# Variants of a nanobody designed against a beta-galactosidase C-terminal domain-containing protein

The target was a beta-galactosidase C-terminal domain-containing protein from Planctomycetota.

Target sequence: MIEEGTWAWLEIGESDLFAGPLPESVACSAFANRELYLVLANYGQAPASVETSGKYVPVAEPSAAGATRWDLEARSLRILRRCDV

Starting nanobody (VHH), numbered sequentially along the chain: QVQLVESGGGLVQAGGSLKVSCAASGRPLSRYVTAWFRQAPGKEREFVSGIRQKGRTHYADSVKGRFTISRDNTKNTVSLQMDSLKPEDTAVYYCAAGLFAPGGLFRESYYAYWGQGTQVTVSS

Backbone model:
Amino acid sequence: MIEEGTWAWLEIGESDLFAGPLPESVACSAFANRELYLVLANYGQAPASVETSGKYVPVAEPSAAGATRWDLEARSLRILRRCDV
Amino acid sequence: QVQLVESGGGLVQAGGSLKVSCAASGRPLSRYVTAWFRQAPGKEREFVSGIRQKGRTHYADSVKGRFTISRDNTKNTVSLQMDSLKPEDTAVYYCAAGLFAPGGLFRESYYAYWGQGTQVTVSS
């Protein structure tokens, strides 16, 4: 069962999720209720990096140390969970 | 998680002022979008004002110029200064917090954490 939450594409507008604008080839989807998840997709042909305002861990590595810098290979996707809240 | 407790409600005459506060425990409010909603008897709960993690503020049109939201990170509180109060401001005022709210902060679904509310009554 999926908990009720906010789903949005982070296309433009006010968001405190990132330290700066996303690279042109990177899109983010966010889902938030008691947890905050980001889906970062790099649609480009080259690697891209993003900096998040808070610390996250990959959903696949829940015991990892939290980080704010996220490198995305070309044509790749990462799913992150906010860990410093 | 975060727990929210409102205080400062009461009875005030029209044209008067009142400050309501929301104290948070568990987590710093600087990591959350925080908002005030209010609900008058027989009406749906409505957005009043909000403050983003980085401090940008938003107001409903009906309160712009009269209400001021602020956050004190040292005390971990968000406050709403309400000036030039009108009888139509009478409501239970709720503090709410969420991790992500696009746009103008106005939807209740943006907020996972809610206080119990504090009553504000504005008499003629």

All structures and binding effects described here were computed by structure prediction, and none was measured in a laboratory.

## 1. Arg52→Lys

Arg52, in the binder's CDR2, hydrogen-bonded to the backbone of target Glu14 and was swapped for lysine. Predicted binding by the variant trailed that of the starting design, which remained the current lead.

The variant could not be placed reliably on the target. Since lysine preserved the positive charge, the loss may have reflected arginine's longer reach or the hydrogen-bonding geometry of its guanidinium group.

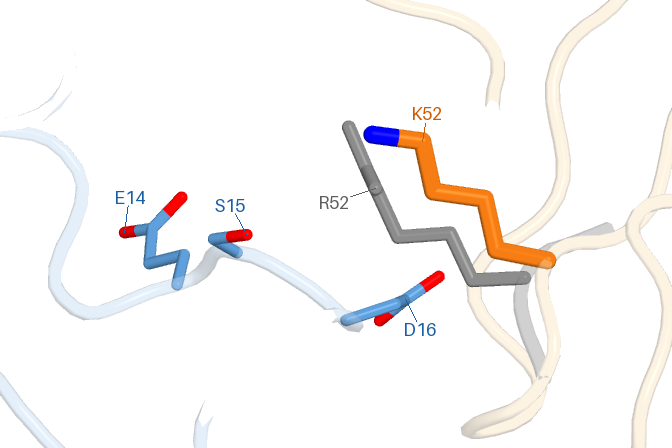
Arg52→Lys, with the old side chain in gray, the new one in orange, and target Glu14, Ser15 and Asp16 in blue. Dashes in these pictures mark polar contacts in a single prediction; some don't hold up in repeat predictions, and the text doesn't count them.

## 2. Arg31→Ile

Arg31 in CDR1 hydrogen-bonded to the backbone of target Asp84 and lay against both Asp84 and Val85. The Arg31→Ile variant was set against the current lead, and its predicted binding was about the same. The swap was not kept.

Ile31 retained only the Val85 contact, while binder Lys54 gained a hydrogen bond to the backbone of target Phe18. An aliphatic side chain apparently sufficed at position 31, even without a charge.

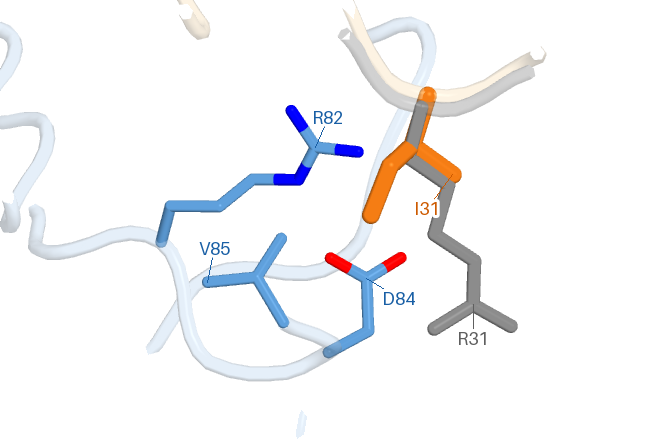
Arg31→Ile beside target Arg82, Asp84 and Val85.

## 3. Arg31→Trp

The same arginine, resting on target Asp84 and Val85, was next replaced by tryptophan. Here Arg31→Trp lowered predicted binding and was discarded.

No dependable model of the complex emerged. A broad, rigid indole may have fitted the target's C-terminus less readily than arginine or isoleucine.

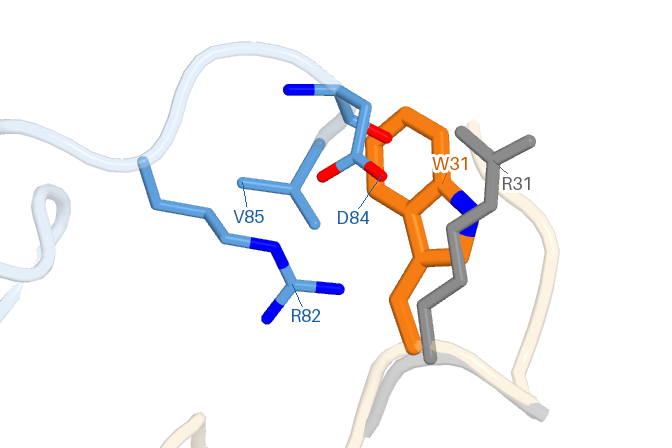
Arg31→Trp overlaid on the earlier design's pose, with target Arg82, Asp84 and Val85.

## 4. Leu99→Trp, Phe100→Ala and Tyr113→Trp

This variant combined three CDR3 swaps. Leu99 had contacted target Glu35, Leu36 and Val85, and Phe100 had covered target Thr6, Ala8, Leu17 and Ala30. Tyr113 had rested on target Arg34 and hydrogen-bonded to its backbone. Computed binding by the variant surpassed that of the current lead, and all three swaps were carried forward.

Trp99 lay against target Leu36 and Arg82 and hydrogen-bonded to the Arg34 backbone. Ala100 kept only target Leu17, and Trp113 stayed on Arg34 without the hydrogen bond. Binder Arg31 moved its hydrogen bond from target Asp84 to Val85, while binder Pro102 and Tyr110 lost contact with target Thr6. Indole offers a wide face for leucine and arginine side chains plus a hydrogen-bond donor, which plausibly suited this patch, but the comparison did not separate the swaps.

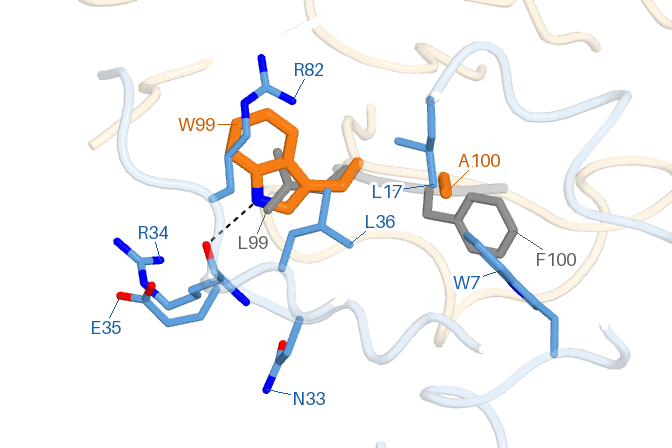
Leu99→Trp and Phe100→Ala among target Trp7, Leu17, Asn33, Arg34, Glu35, Leu36 and Arg82.

## 5. Pro28→Val

Pro28 in CDR1 had no persistent contact with the target. When the Pro28→Val variant was compared with the current lead, its predicted binding was superior, and it became the lead.

Val28 only grazed target Val85, too little to explain the gain. Removing proline frees a backbone NH and relaxes the loop's geometry, which may have helped CDR1 settle beside the target's C-terminus.

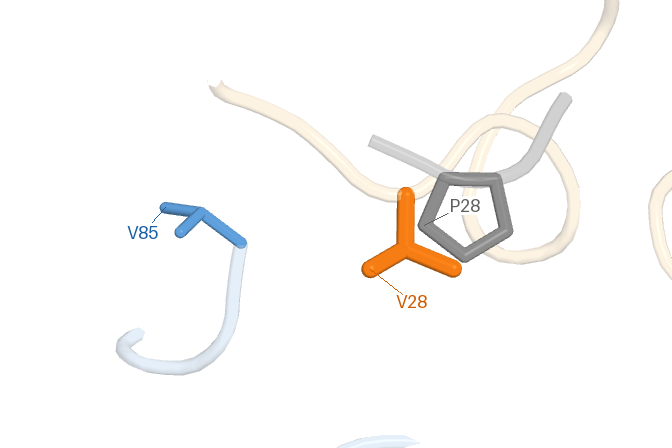
Pro28→Val near target Val85.

## 6. Val28→Ala, Gly55→Tyr and Tyr110→Phe

Binder Val28 brushed target Val85, whereas Gly55 in CDR2 and Tyr110 in CDR3 had no stable partner on the target. Here the three swaps sharply lowered predicted binding, and none was retained.

Phe110 lay against target Trp7, but Ala28 and Tyr55 made no lasting contact. These changes did not account for so large a loss. Replacing a flexible glycine might have strained CDR2, although either other swap could have been responsible.

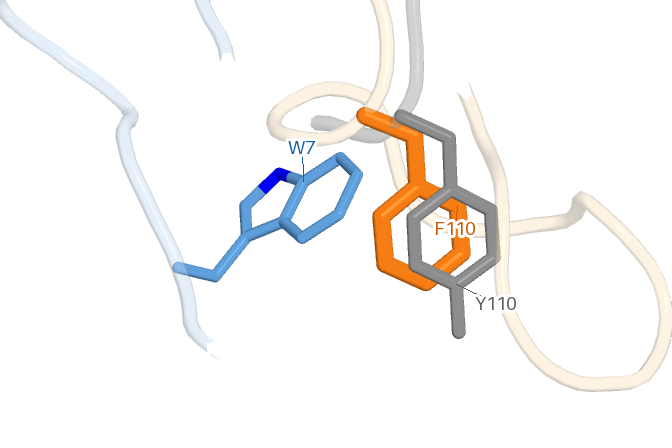
Tyr110→Phe beside target Trp7.

## 7. Arg31→Tyr, Arg52→Thr and Gln53→Thr

Binder Arg31 lay on target Asp84 and Val85 and hydrogen-bonded to the Val85 backbone. In CDR2, Arg52 bonded to the backbone of target Glu14, and Gln53 rested on target Asp16. Predicted binding by the variant fell far behind that of the current lead, which was kept.

Tyr31 still contacted Asp84 and Val85 but lacked the hydrogen bond. Both threonines hydrogen-bonded to Asp16, and binder Trp114 reached target Met1. The new contacts apparently failed to compensate for the lost arginines, though no single swap could be blamed.

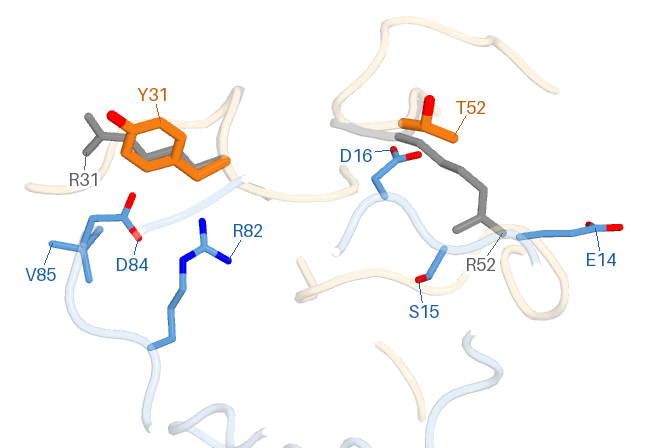
Arg31→Tyr and Arg52→Thr with target Glu14, Ser15, Asp16, Arg82, Asp84 and Val85.

## 8. Tyr110→Ser

Binder Tyr110, which made no consistent target contact, was swapped for serine. Set against the current lead, the variant was inferior in modelled binding and was dropped.

Ser110 likewise found no partner, and binder Trp99 added a contact with target Ala32, so the contacts left the loss unexplained. The tyrosine may have supported the shape of CDR3.

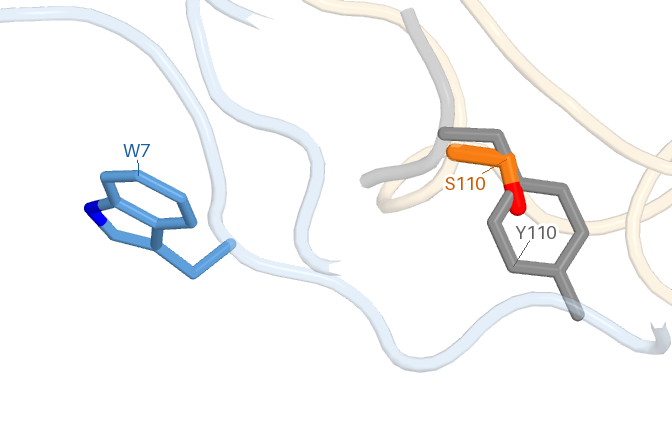
Tyr110→Ser near target Trp7.

## 9. Lys54→Arg, Trp99→Tyr and Ala100→Val

Binder Lys54 lay against target Asp16, hydrogen-bonded to it through its own backbone, and also bonded to the backbone of target Phe18. In CDR3, Trp99 engaged target Arg34, Leu36 and Arg82, and Ala100 touched target Leu17. Here the swaps greatly reduced predicted binding, leaving the lead unchanged.

The variant's placement was too uncertain to assign contacts. A smaller ring at 99, a branched side chain at 100 or a bulkier cation at 54 could each have disturbed the fit.

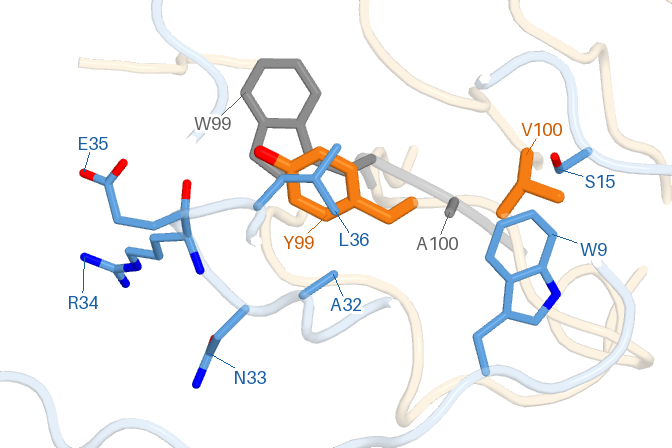
Trp99→Tyr and Ala100→Val overlaid on the earlier design's pose, with target Trp9, Ser15 and Ala32 through Leu36.

## 10. Arg27→Lys, Tyr32→Trp and Gly103→Ser

In CDR1, Arg27 rested on target Val85 and Tyr32 grazed it, while Gly103 in CDR3 just reached target Glu14. Computed binding by the variant trailed that of the current lead by a wide margin, and the swaps were discarded.

No well-defined complex was obtained. Crowding near Val85 or lost flexibility in CDR3 was a possible cause, but the effects could not be separated.

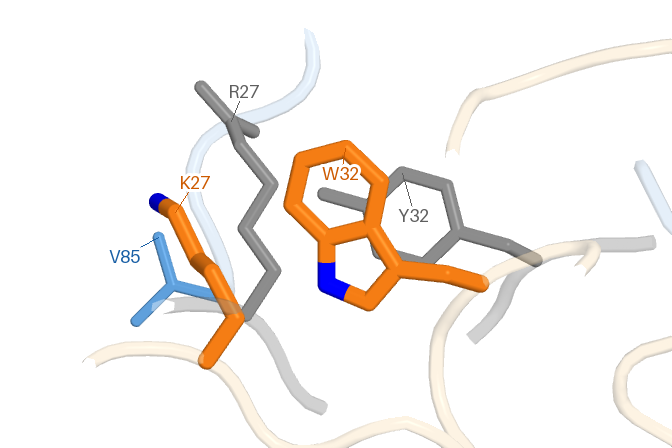
Arg27→Lys and Tyr32→Trp around target Val85.

## 11. Trp113→Tyr

Binder Trp113, which lay against target Arg34, was returned to the original tyrosine. Compared with the current lead, the variant was far inferior in predicted binding, so Trp113 stayed.

The variant had no reliable binding mode. Tyrosine had engaged Arg34 in the starting design, so the need for tryptophan seemed to depend on the other swaps. In the remodelled CDR3, the larger ring probably covered the arginine better.

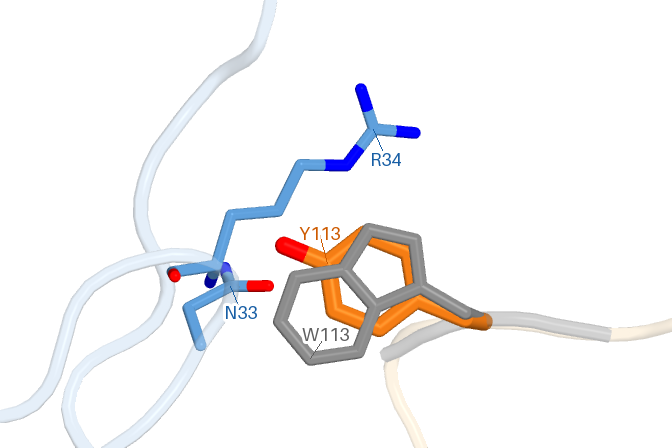
Trp113→Tyr overlaid on the earlier design's pose, with target Asn33 and Arg34.

## 12. Gln53→Thr

Binder Gln53, resting on target Asp16, was swapped for threonine alone. Here Gln53→Thr kept predicted binding roughly steady and was not adopted.

Thr53 only skimmed Asp16. Binder Arg52 traded its bond to target Glu14 for a salt bridge with Asp16, which binder Val33 also contacted. Binder Lys54 left Asp16 and bonded to the backbone of target Ser15. The polar network seemed able to rearrange at little net cost.

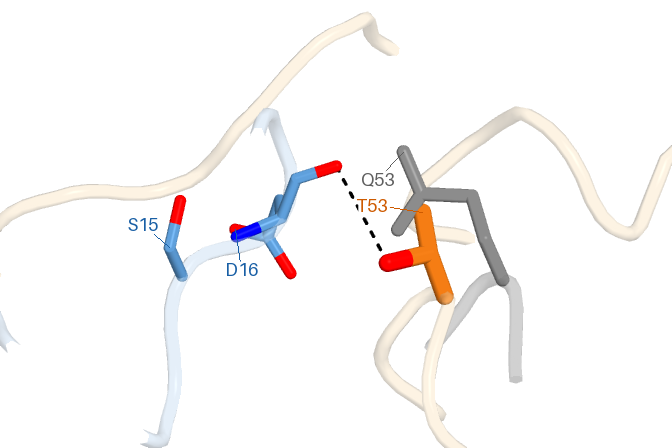
Gln53→Thr beside target Ser15 and Asp16.

## 13. Arg31→Tyr

Binder Arg31, which contacted target Asp84 and Val85 and bonded to the latter's backbone, was swapped for tyrosine alone. Predicted binding by the variant fell far short of that of the current lead, which was retained.

The complex could not be modelled with confidence. Together with the tryptophan result, this suggested that position 31 tolerated aromatic rings poorly. The swap could also have been enough to cause the loss in variant 7.

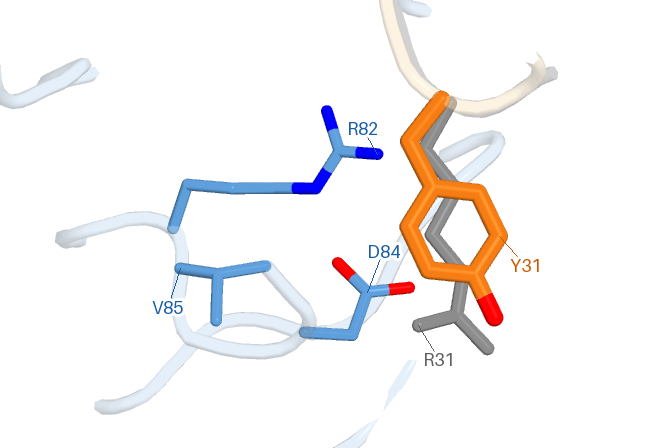
Arg31→Tyr with target Arg82, Asp84 and Val85.

## 14. His58→Lys, Gly98→Ala and Tyr111→Met

His58 in CDR2 and Gly98 and Tyr111 in CDR3 all lacked stable target contacts. The variant was set against the current lead, and its computed binding was superior. All three swaps were carried forward.

Lys58 and Ala98 still made no lasting contact, but Met111 formed a main-chain hydrogen bond with the backbone of target Gly5. Binder Tyr32 settled against target Val85, and binder Lys54 bonded to the backbone of target Ala19. Binder Arg52 exchanged its bond to target Glu14 for a salt bridge with Asp16. Such scattered changes suggested an adjustment of the loops, which could not be credited to one swap.

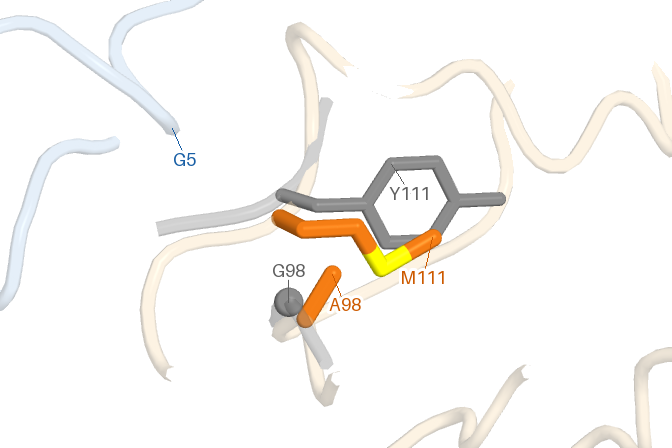
Tyr111→Met and Gly98→Ala with target Gly5.

## 15. Ala101→Val

Ala101 in CDR3 lightly touched target Trp9 and Glu14. Here Ala101→Val raised predicted binding, and the variant became the current lead.

Val101 made only marginal contact with Trp9, but neighbouring binder Pro102 now lay against target Trp7. The branched side chain may have acted indirectly, steering the proline ring onto the indole.

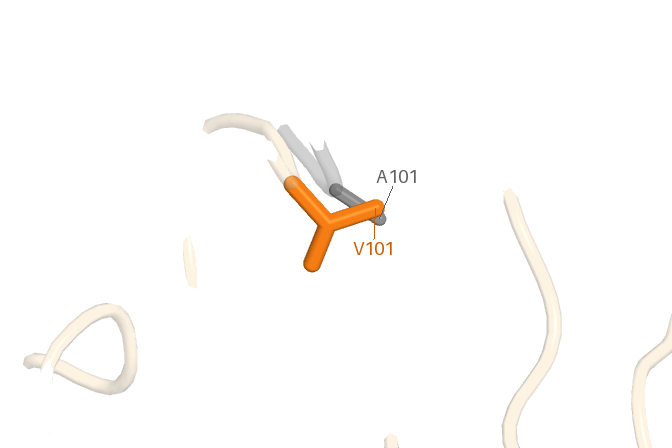
Ala101→Val, with no target residue close enough to be drawn.

## 16. Arg27→Pro, Tyr110→Gly and Ala112→Asp

Binder Arg27 rested on target Val85. In CDR3, Tyr110 by now lay against target Trp7, and Ala112 brushed target Glu4 and Gly5. Predicted binding by the variant was far below that of the current lead, and it was rejected.

No trustworthy placement was found. Proline could have distorted CDR1, glycine removed the ring that met Trp7, and aspartate may have been repelled by Glu4. Their separate contributions remained unknown.

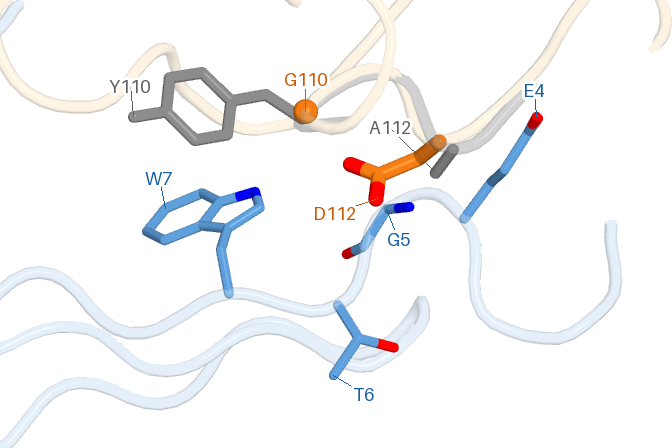
Ala112→Asp and Tyr110→Gly overlaid on the earlier design's pose, with target Glu4, Gly5, Thr6 and Trp7.

## Final design and target preferences

Variant 15 was the best overall, with predicted binding far above that of the starting design and a confidently modelled interface. It carried Pro28→Val, His58→Lys, Gly98→Ala, Leu99→Trp, Phe100→Ala, Ala101→Val, Tyr111→Met and Tyr113→Trp.

Final sequence: QVQLVESGGGLVQAGGSLKVSCAASGRVLSRYVTAWFRQAPGKEREFVSGIRQKGRTKYADSVKGRFTISRDNTKNTVSLQMDSLKPEDTAVYYCAAAWAVPGGLFRESYMAWWGQGTQVTVSS

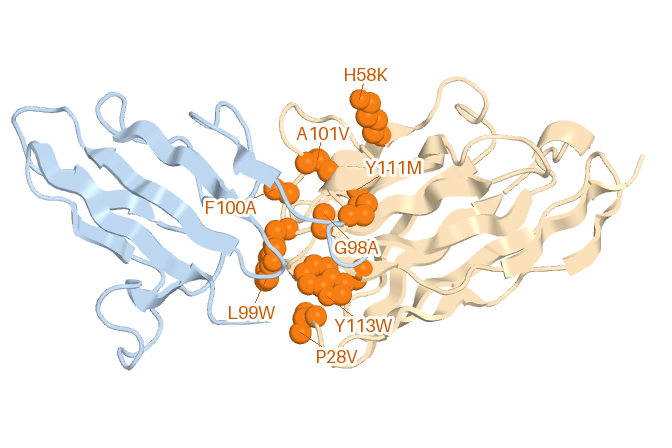
The final complex, with the target in pale blue, the binder in pale orange and side chains that differ from the start as orange spheres.

In CDR3, the predictions favored large indoles, with Trp113 on target Arg34 and Trp99 against target Leu36 and Arg82, although only Trp113 was tested alone. Compact nonpolar residues suited positions 100 to 102: valine was preferred to alanine at 101, and Ala100 and Pro102 met target Trp7 and Trp9. Binder Tyr110 also lay on Trp7, flanked by backbone hydrogen bonds from Ser109 and Met111 to target Gly5.

In CDR2, the favored design faced an acidic target loop with basic side chains. Arg52 formed salt bridges with target Glu14 and Asp16, Arg56 paired with Glu14, and Lys54 bonded to the backbone of target Phe18 and Ala19. Position 53 accepted glutamine or threonine. In CDR1, Arg27 and Arg31 lay against target Val85, and the predictions preferred valine to proline at 28, where the backbone ultimately hydrogen-bonded to that of Val85. Position 31 accepted arginine or isoleucine.

The predictions disfavored tryptophan or tyrosine at binder position 31, lysine at 52, serine at 110 and, in the remodelled CDR3, tyrosine at 113. Replacing binder Gly55 or Gly103, or placing an acid at 112, also warranted caution, although those swaps were assessed only in combinations.